# Side-chain chemistry of an antibody Fv against a glutaredoxin domain

This site on a glutaredoxin domain-containing protein from Pseudomonadaceae posed a mixed chemical problem. Acidic side chains, an arginine, aromatic rings and exposed backbone lay close together, so a binder had to cover nonpolar surface without stranding polar groups. All structures and binding effects here were computed, and none was tested experimentally.

Target: MSDNYLYQKDGCPFAAKASQLLDRHGITYRVHVFADETEERMFKEEQGVSTTPQIFLDGQRIGGYDELAAHFGEQPEPV

Starting Fv: VH: QVQLQESGPGLVKPSETLSLTCTVSGFSVSFSPLHWVRQAPGKGLEWLGVIIVRGKTEYNTPFTSRLTISVDTSKNQFSLKLSSVTAADTAVYYCARETWLPLAHWGQGTLVTVSS VL: EIVLTQSPDFQSVTPKEKVTITCRASQSVPKRLHWYQQKPDQSPKLLIKHASTLLSGIPSRFSGSGSGTDFTLTINSLEAEDAATYYCQQERYFPTTFGQGTKLEIK

Predicted complex (target, then binder):
């Protein structure tokens, strides 16, 4: 079982890009799609972040899509 | 409001297949990992397995040959099938939703008795 | 598999006293250790996540501490409604596991 996570709103273009990037690099990860704005707000408060999606690799917060692209030494693609 | 509700037969004969369904509301079954946990009468909690987003399953080692967890997105349900049951499979069965909180949302549980 | 060993298995306690329940993991699980309360005929209820974070709506008399292998749930000034079975859970490593449970009863 991997310790990699993607937390996202339903239908988010940045989250879709993050998923594509993780898949291309062969990363196994778990996804959590917030049920509503209240869940997302609670997550942002608990994690001390202002935006979603948020990606965790090996339990460490990488950030959003741009940060994930940088993590792999790549340029983020436009959404 | 997130809710989960187990359903299925309360009595199953030995050697048959135990089949349960968890109906969810307030979110889609495709949104987060969904777990089955059971509790034999008077005993502790035993994790059975999980179905994660995109349909991959992971089963606790003793159950790998007997357990199937599946999802039906059109009905917003996920299911458990446990084959070749014995009296040792008598338990209350819970479905639960994994969030950034471990198992924050649980169903009410349903007792399944395995009796000849 | 990570074995979680709780102590004690059972305790009969007087109201207003302090109760301490321990959970020891067979290998380190940093702060990926969570506590649940289960009252008779009810489903488990998440009390504390990530070793020490109390969920909204849980009374402040509950607290958690620890990291790695040794974890503690504390109830400061026990109330009658706290009579329940308490479980720790780790989810850092497959398979996720629960402790064997600690049953608290009121004298």
């Amino acid at each position: 079982m991997s310790d990699n996570y993607l937390y996202q709103k339903d239908g988010c273009p940045f989250a879709a890009k993050a998923s594509q990037l993780l898949d291309r690099h062969g990363i196994t990860y778990r996804v959590h799609v917030f049920a509503d704005e209240t869940e997302e707000r609670m997550f942002k408060e608990e994690q001390g972040v202002s935006t979603t999606p948020q990606i965790f690799l090996d339990g460490q917060r990488i950030g959003g899509y741009d940060e994930l692209a940088a993590h792999f030494g790549e340029q983020p693609e436009p959404v | 409001q997130v809710q989960l509700q187990e359903s299925g037969p309360g009595l199953v004969k030995p050697s048959e297949t135990l089949s349960l369904t968890c109906t969810v509301s307030g979110f889609s079954v495709s949104f987060s990992p969904l777990h089955w946990v059971r509790q034999a009468p008077g005993k502790g909690l035993e994790w059975l397995g999980v179905i994660i987003v995109r349909g991959k399953t992971e089963y606790n080692t003793p159950f790998t040959s007997r357990l199937t967890i599946s999802v039906d997105t059109s009905k917003n349900q996920f299911s458990l099938k446990l084959s070749s049951v014995t009296a040792a499979d008598t338990a209350v069965y819970y479905c639960a939703r994994e969030t950034w909180l471990p198992l924050a949302h649980w169903g009410q549980g349903t007792l399944v008795t395995v009796s000849s | 598999e990570i074995v979680l060993t709780q102590s004690p298995d059972f305790q009969s306690v007087t109201p207003k006293e302090k109760v301490t329940i321990t959970c020891r993991a067979s290998q380190s699980v940093p702060k990926r250790l969570h506590w649940y309360q289960q009252k008779p005929d009810q489903s488990p209820k998440l009390l504390i996540k990530h070793a020490s974070t109390l969920l909204s709506g849980i009374p402040s008399r509950f607290s958690g501490s620890g990291s790695g292998t040794d974890f503690t749930l504390t109830i400061n000034s026990l109330e009658a409604e706290d009579a329940a079975t308490y479980y720790c859970q780790q989810e850092r490593y497959f398979p996720t596991t629960f402790g064997q449970g600690t049953k608290l009863e009121i004298k």

Binder residues carry HC (heavy chain) or LC (light chain), and unprefixed residues belong to the target. Numbering is sequential along each chain. Each variant was built on and compared with the incumbent, the best design so far.

## HC P33G

HC P33G made predicted binding little different. The proline had rested against target R30, whereas glycine kept no steady contact, so that packing seemed dispensable in this background.

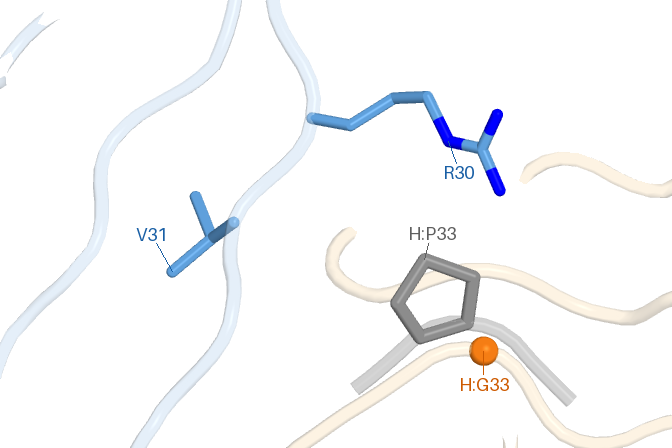
HC P33G beside target R30 and V31, with the old side chain gray, the new one orange and target residues blue. The close-ups each come from a single predicted structure, whose polar contacts are dashed; the discussion ignores those that don't recur across predictions.

## HC S32I

With HC S32I, affinity was expected to decrease sharply. Serine had sat against H32, and the variant could not be placed reliably on the target. A bulky, branched side chain may not have fitted.

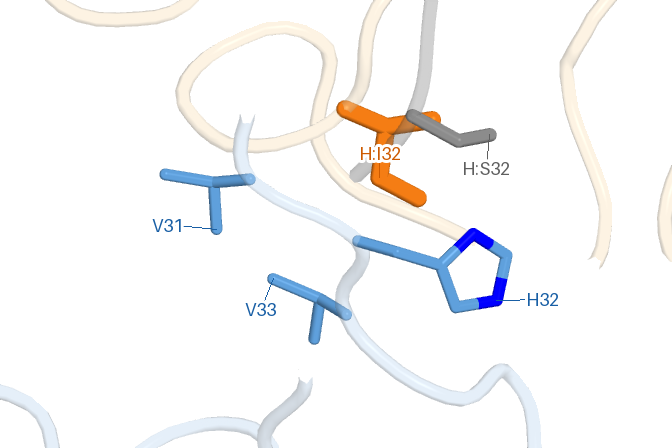
HC S32I near target V31, H32 and V33.

## HC W100V

Modelled binding with HC W100V worsened greatly. Tryptophan had packed against Y7, H32, F34, E39, M42 and F43 and hydrogen-bonded to E46. No credible complex emerged with valine, which offers neither the broad ring nor its hydrogen-bond donor.

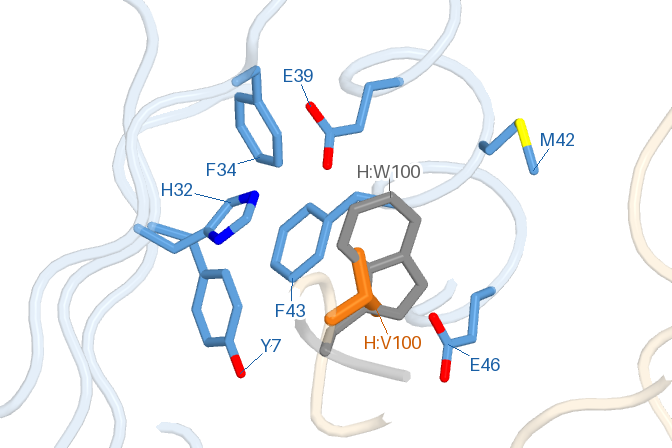
HC W100V among target Y7, F34, M42, F43 and E46.

## HC E58Y + LC R32S

Predicted binding by the HC E58Y + LC R32S variant trailed the incumbent's. The glutamate had contacted M1, and the arginine had formed a salt bridge with D3. The new binding geometry was uncertain, and neither mutation could be blamed separately.

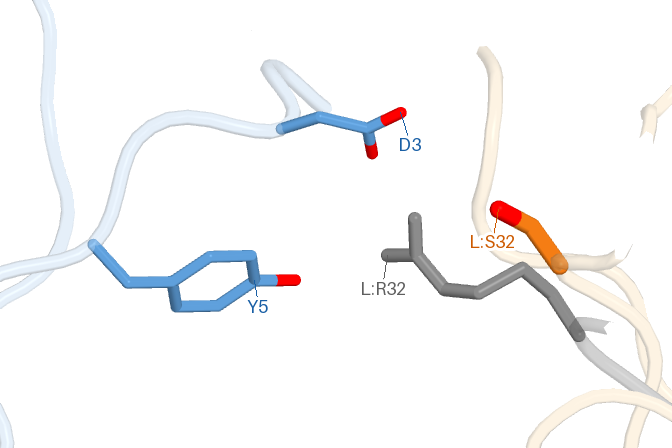
LC R32S near target D3 and Y5.

## HC R97K

As a result of HC R97K, much computed affinity was lost. Arginine had paired with E39, and the lysine variant had no dependable binding mode. Charge alone seemed insufficient, perhaps because the pairing needed arginine's reach and forked geometry.

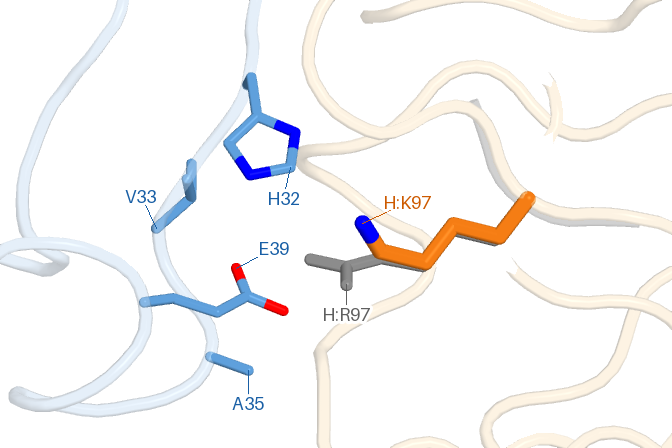
HC R97K laid onto the earlier design's pose, near target H32 and E39.

## HC G26M + HC R97V

HC G26M + HC R97V appeared highly detrimental to modelled binding. Glycine had only grazed A35, while arginine had supplied the E39 salt bridge. No reliable complex resulted. Losing the bridge was a plausible cause, though the methionine may have contributed.

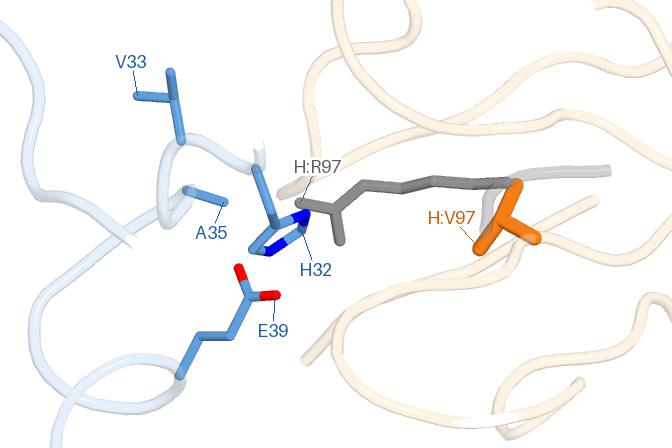
HC R97V near target A35 and E39.

## LC P30R + LC T96F

LC P30R + LC T96F made predicted binding stronger, and both were carried forward. Neither original residue had a steady contact. The arginine formed salt bridges with D3 and D58 and hydrogen-bonded to the D58 backbone, while the phenylalanine brushed target S2 and R30. HC contacts around H32 also rearranged. Charge pairing with the acidic loops offered a likely explanation, but neither mutation was made alone.

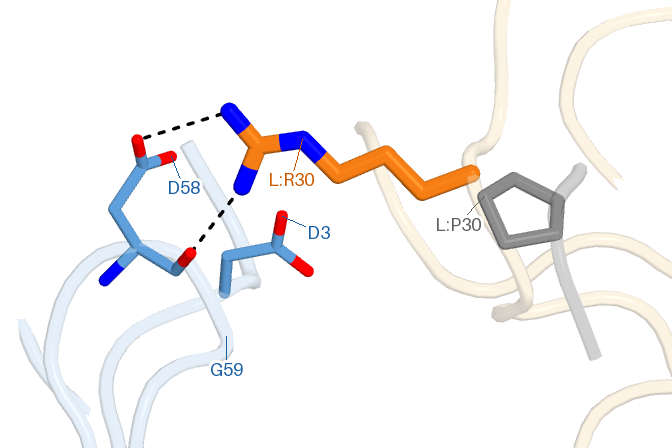
LC P30R near target D3, D58 and G59.

## HC P33A

With HC P33A, affinity was predicted to decrease. Proline now packed against both target R30 and H32, but alanine only skimmed R30 and V31, and HC E98 lost its hold on H32. The proline's added contact may explain why shrinking it cost more here than with glycine earlier.

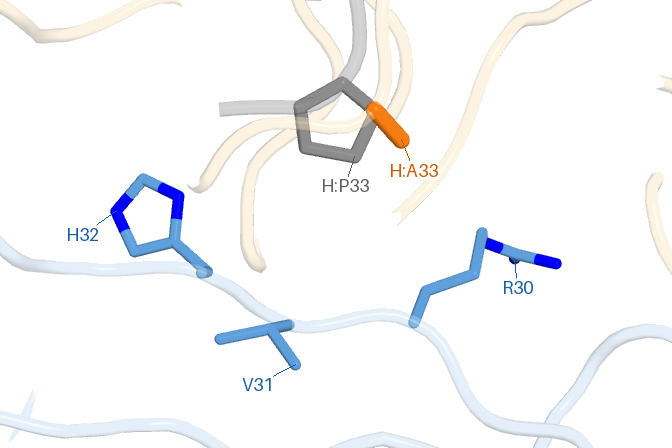
HC P33A beside target R30, V31 and H32.

## HC E98Q

Computed binding with HC E98Q worsened. Glutamate's salt bridge to target R30 and its H32 contacts gave way to hydrogen bonds with Y5 and R30. A neutral amide apparently could not replace the charge.

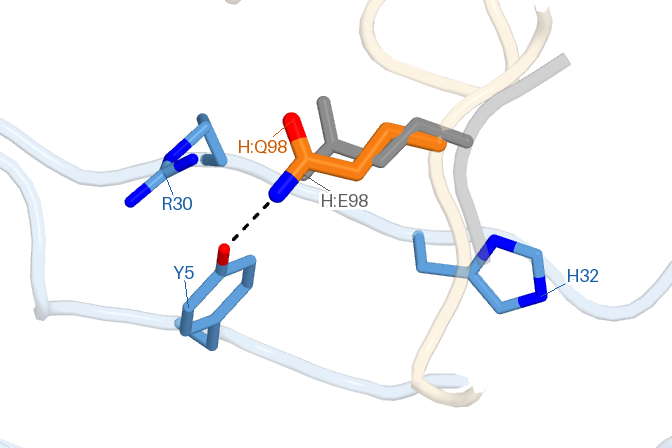
HC E98Q among target Y5, R30 and H32.

## LC F96R

Modelled binding by the LC F96R variant resembled the incumbent's, and phenylalanine stayed. Its glancing contacts were replaced by a positive charge near target R30. New contacts elsewhere, including HC E98 with Y5, may have offset any repulsion.

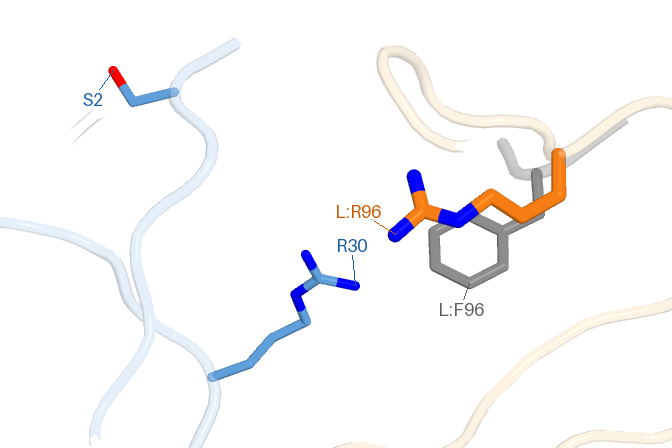
LC F96R near target S2 and R30.

## LC Y93K

As a result of LC Y93K, predicted affinity was gained, and the variant became the incumbent. Tyrosine had lain against M1 and made a backbone hydrogen bond to S2. Lysine kept only that bond in this model, so the contacts did not explain the gain.

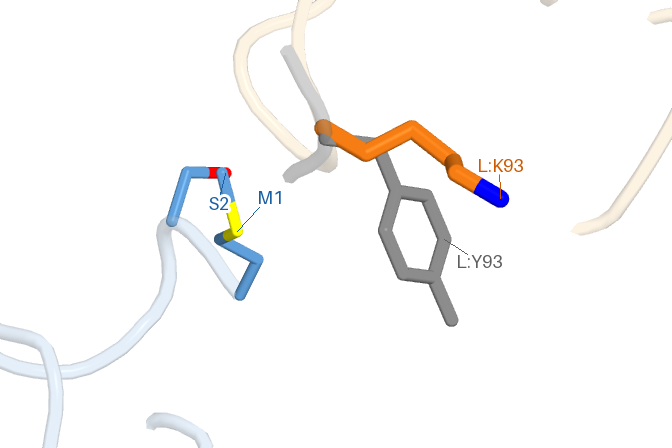
LC Y93K beside target M1 and S2.

## HC R54N

HC R54N appeared inconsequential for computed binding and was not kept. The salt bridge to D23 disappeared, and asparagine found no steady partner. That ion pair may have barely repaid the cost of shedding water.

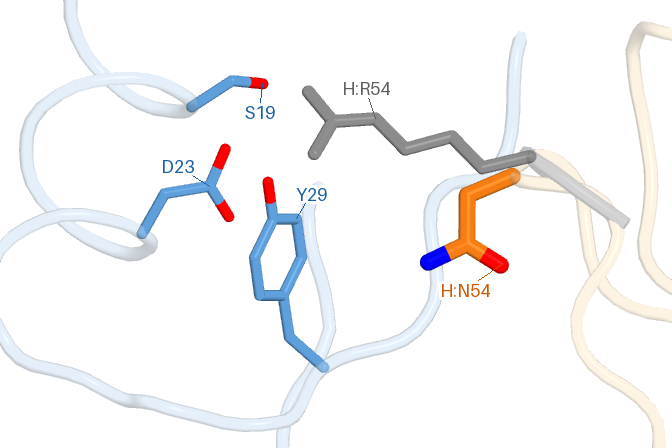
HC R54N near target S19, D23 and Y29.

## HC V53Y

HC V53Y left predicted binding about the same, and valine stayed. Tyrosine preserved the packing against V31 and extended it to Y29, but the extra surface brought no evident benefit.

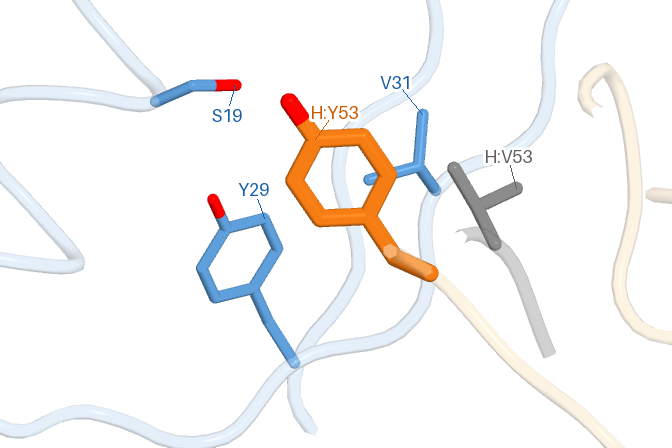
HC V53Y near target S19, Y29 and V31.

## HC V53N

With HC V53N, affinity was expected to increase, and the mutation was kept. Asparagine retained valine's contact with V31 and added hydrogen bonds to the backbones of Y29 and V31. This stretch seemed to reward a polar partner more than added bulk.

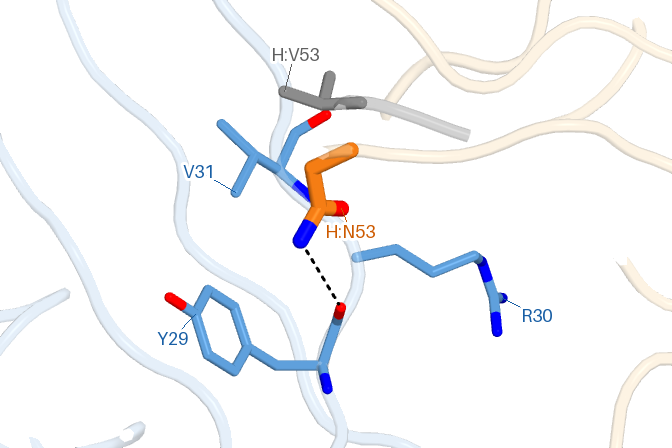
HC V53N beside target Y29, R30 and V31.

## LC E91S

Modelled binding with LC E91S worsened greatly. Glutamate had hydrogen-bonded to Y5 and formed a salt bridge with target R30. Serine held neither, and the bridge from LC R92 to D3 also vanished. Both length and charge probably mattered.

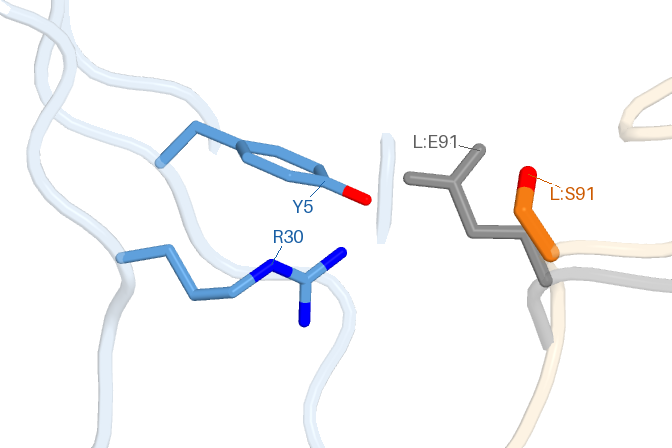
LC E91S near target Y5 and R30.

## HC P33Q + HC W100L

Predicted binding by the HC P33Q + HC W100L variant fell far behind the incumbent's. Proline had contacted target R30 and H32, and tryptophan had covered the patch around F34 and F43. The variant could not be positioned with confidence. Losing the ring was a likely cause, given the valine result, but glutamine's share was unknown.

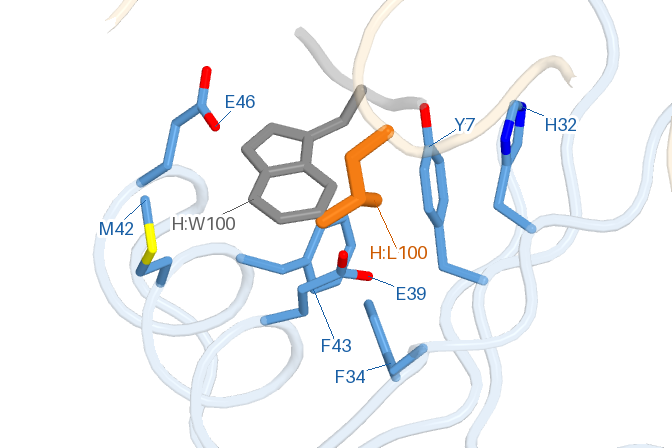
HC W100L among target Y7, F34, M42, F43 and E46.

## HC F31L

As a result of HC F31L, computed affinity was lost. Leucine kept the backbone hydrogen bond and packing with V33 but gave up phenylalanine's contacts with D10 and A35, suggesting that the ring's reach was useful.

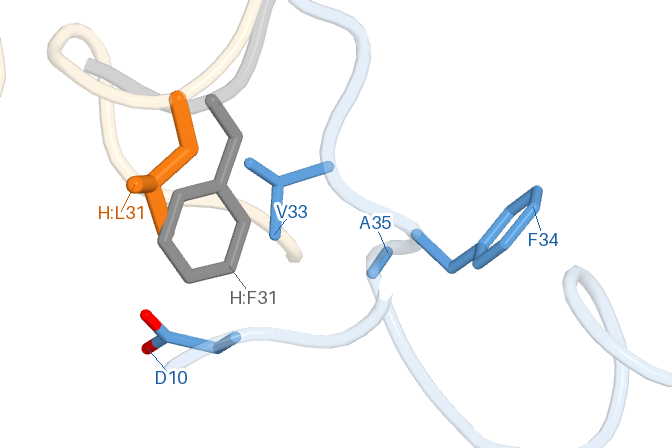
HC F31L near target D10, V33 and A35.

## LC R32S

LC R32S appeared beneficial to modelled binding and was carried forward. Arginine had packed against D3 and Y5, with a salt bridge to the first and a hydrogen bond to the second. Serine simply hydrogen-bonded to D3. LC E91 gained packing with Y5, and LC R92 gained contacts with M1 and S2, although LC R30 let go of D58 and HC N53 of Y29.

The smaller residue may have let its neighbors settle closer. Its earlier pairing with HC E58Y had fared worse, which could reflect either that partner or the different background.

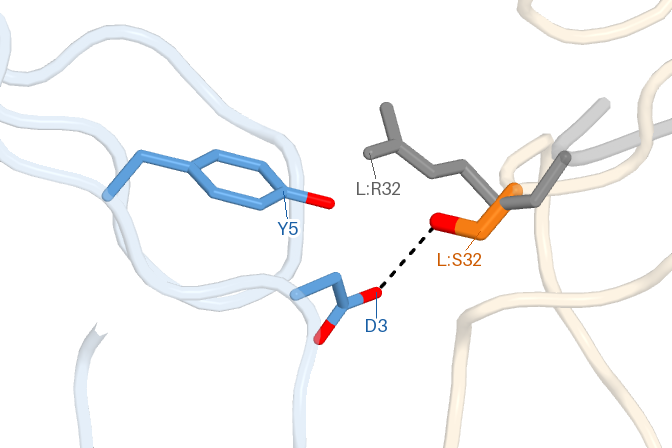
LC R32S beside target D3 and Y5.

## HC V53N + LC P30R + LC R32S + LC Y93K + LC T96F

The best design combined these mutations. It was predicted to bind far better than the starting Fv, with a confidently modelled interface.

Final Fv: VH: QVQLQESGPGLVKPSETLSLTCTVSGFSVSFSPLHWVRQAPGKGLEWLGVIINRGKTEYNTPFTSRLTISVDTSKNQFSLKLSSVTAADTAVYYCARETWLPLAHWGQGTLVTVSS VL: EIVLTQSPDFQSVTPKEKVTITCRASQSVRKSLHWYQQKPDQSPKLLIKHASTLLSGIPSRFSGSGSGTDFTLTINSLEAEDAATYYCQQERKFPFTFGQGTKLEIK

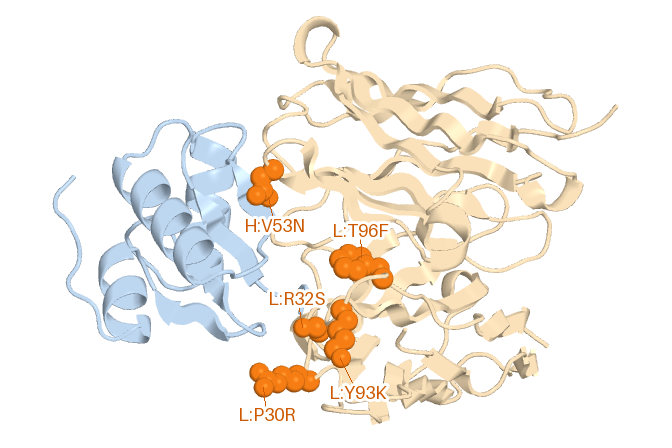
The whole final complex, with the target pale blue, the binder pale orange and side chains that differ from the start as orange spheres.

## What the predictions favored

The predictions favored tryptophan at HC 100 over the nonpolar patch, arginine at HC 97 opposite E39, and glutamates at HC 98 and LC 91 around target R30. Along the strand from target R30 to V33, they preferred phenylalanine at HC 31, a small serine at HC 32, proline at HC 33 in the later background, and a backbone-bonding asparagine at HC 53.

Near the target's N-terminus and acidic loops, they favored lysine at LC 93 and arginine at LC 30, the latter introduced together with phenylalanine at LC 96. With those in place, serine was preferred at LC 32. HC 54 and LC 96 each tolerated a very different side chain.

The models argued against aliphatic replacements for the rings at HC 31 and HC 100, added bulk at HC 32, neutralizing either glutamate beside target R30, and even the conservative change to lysine at HC 97.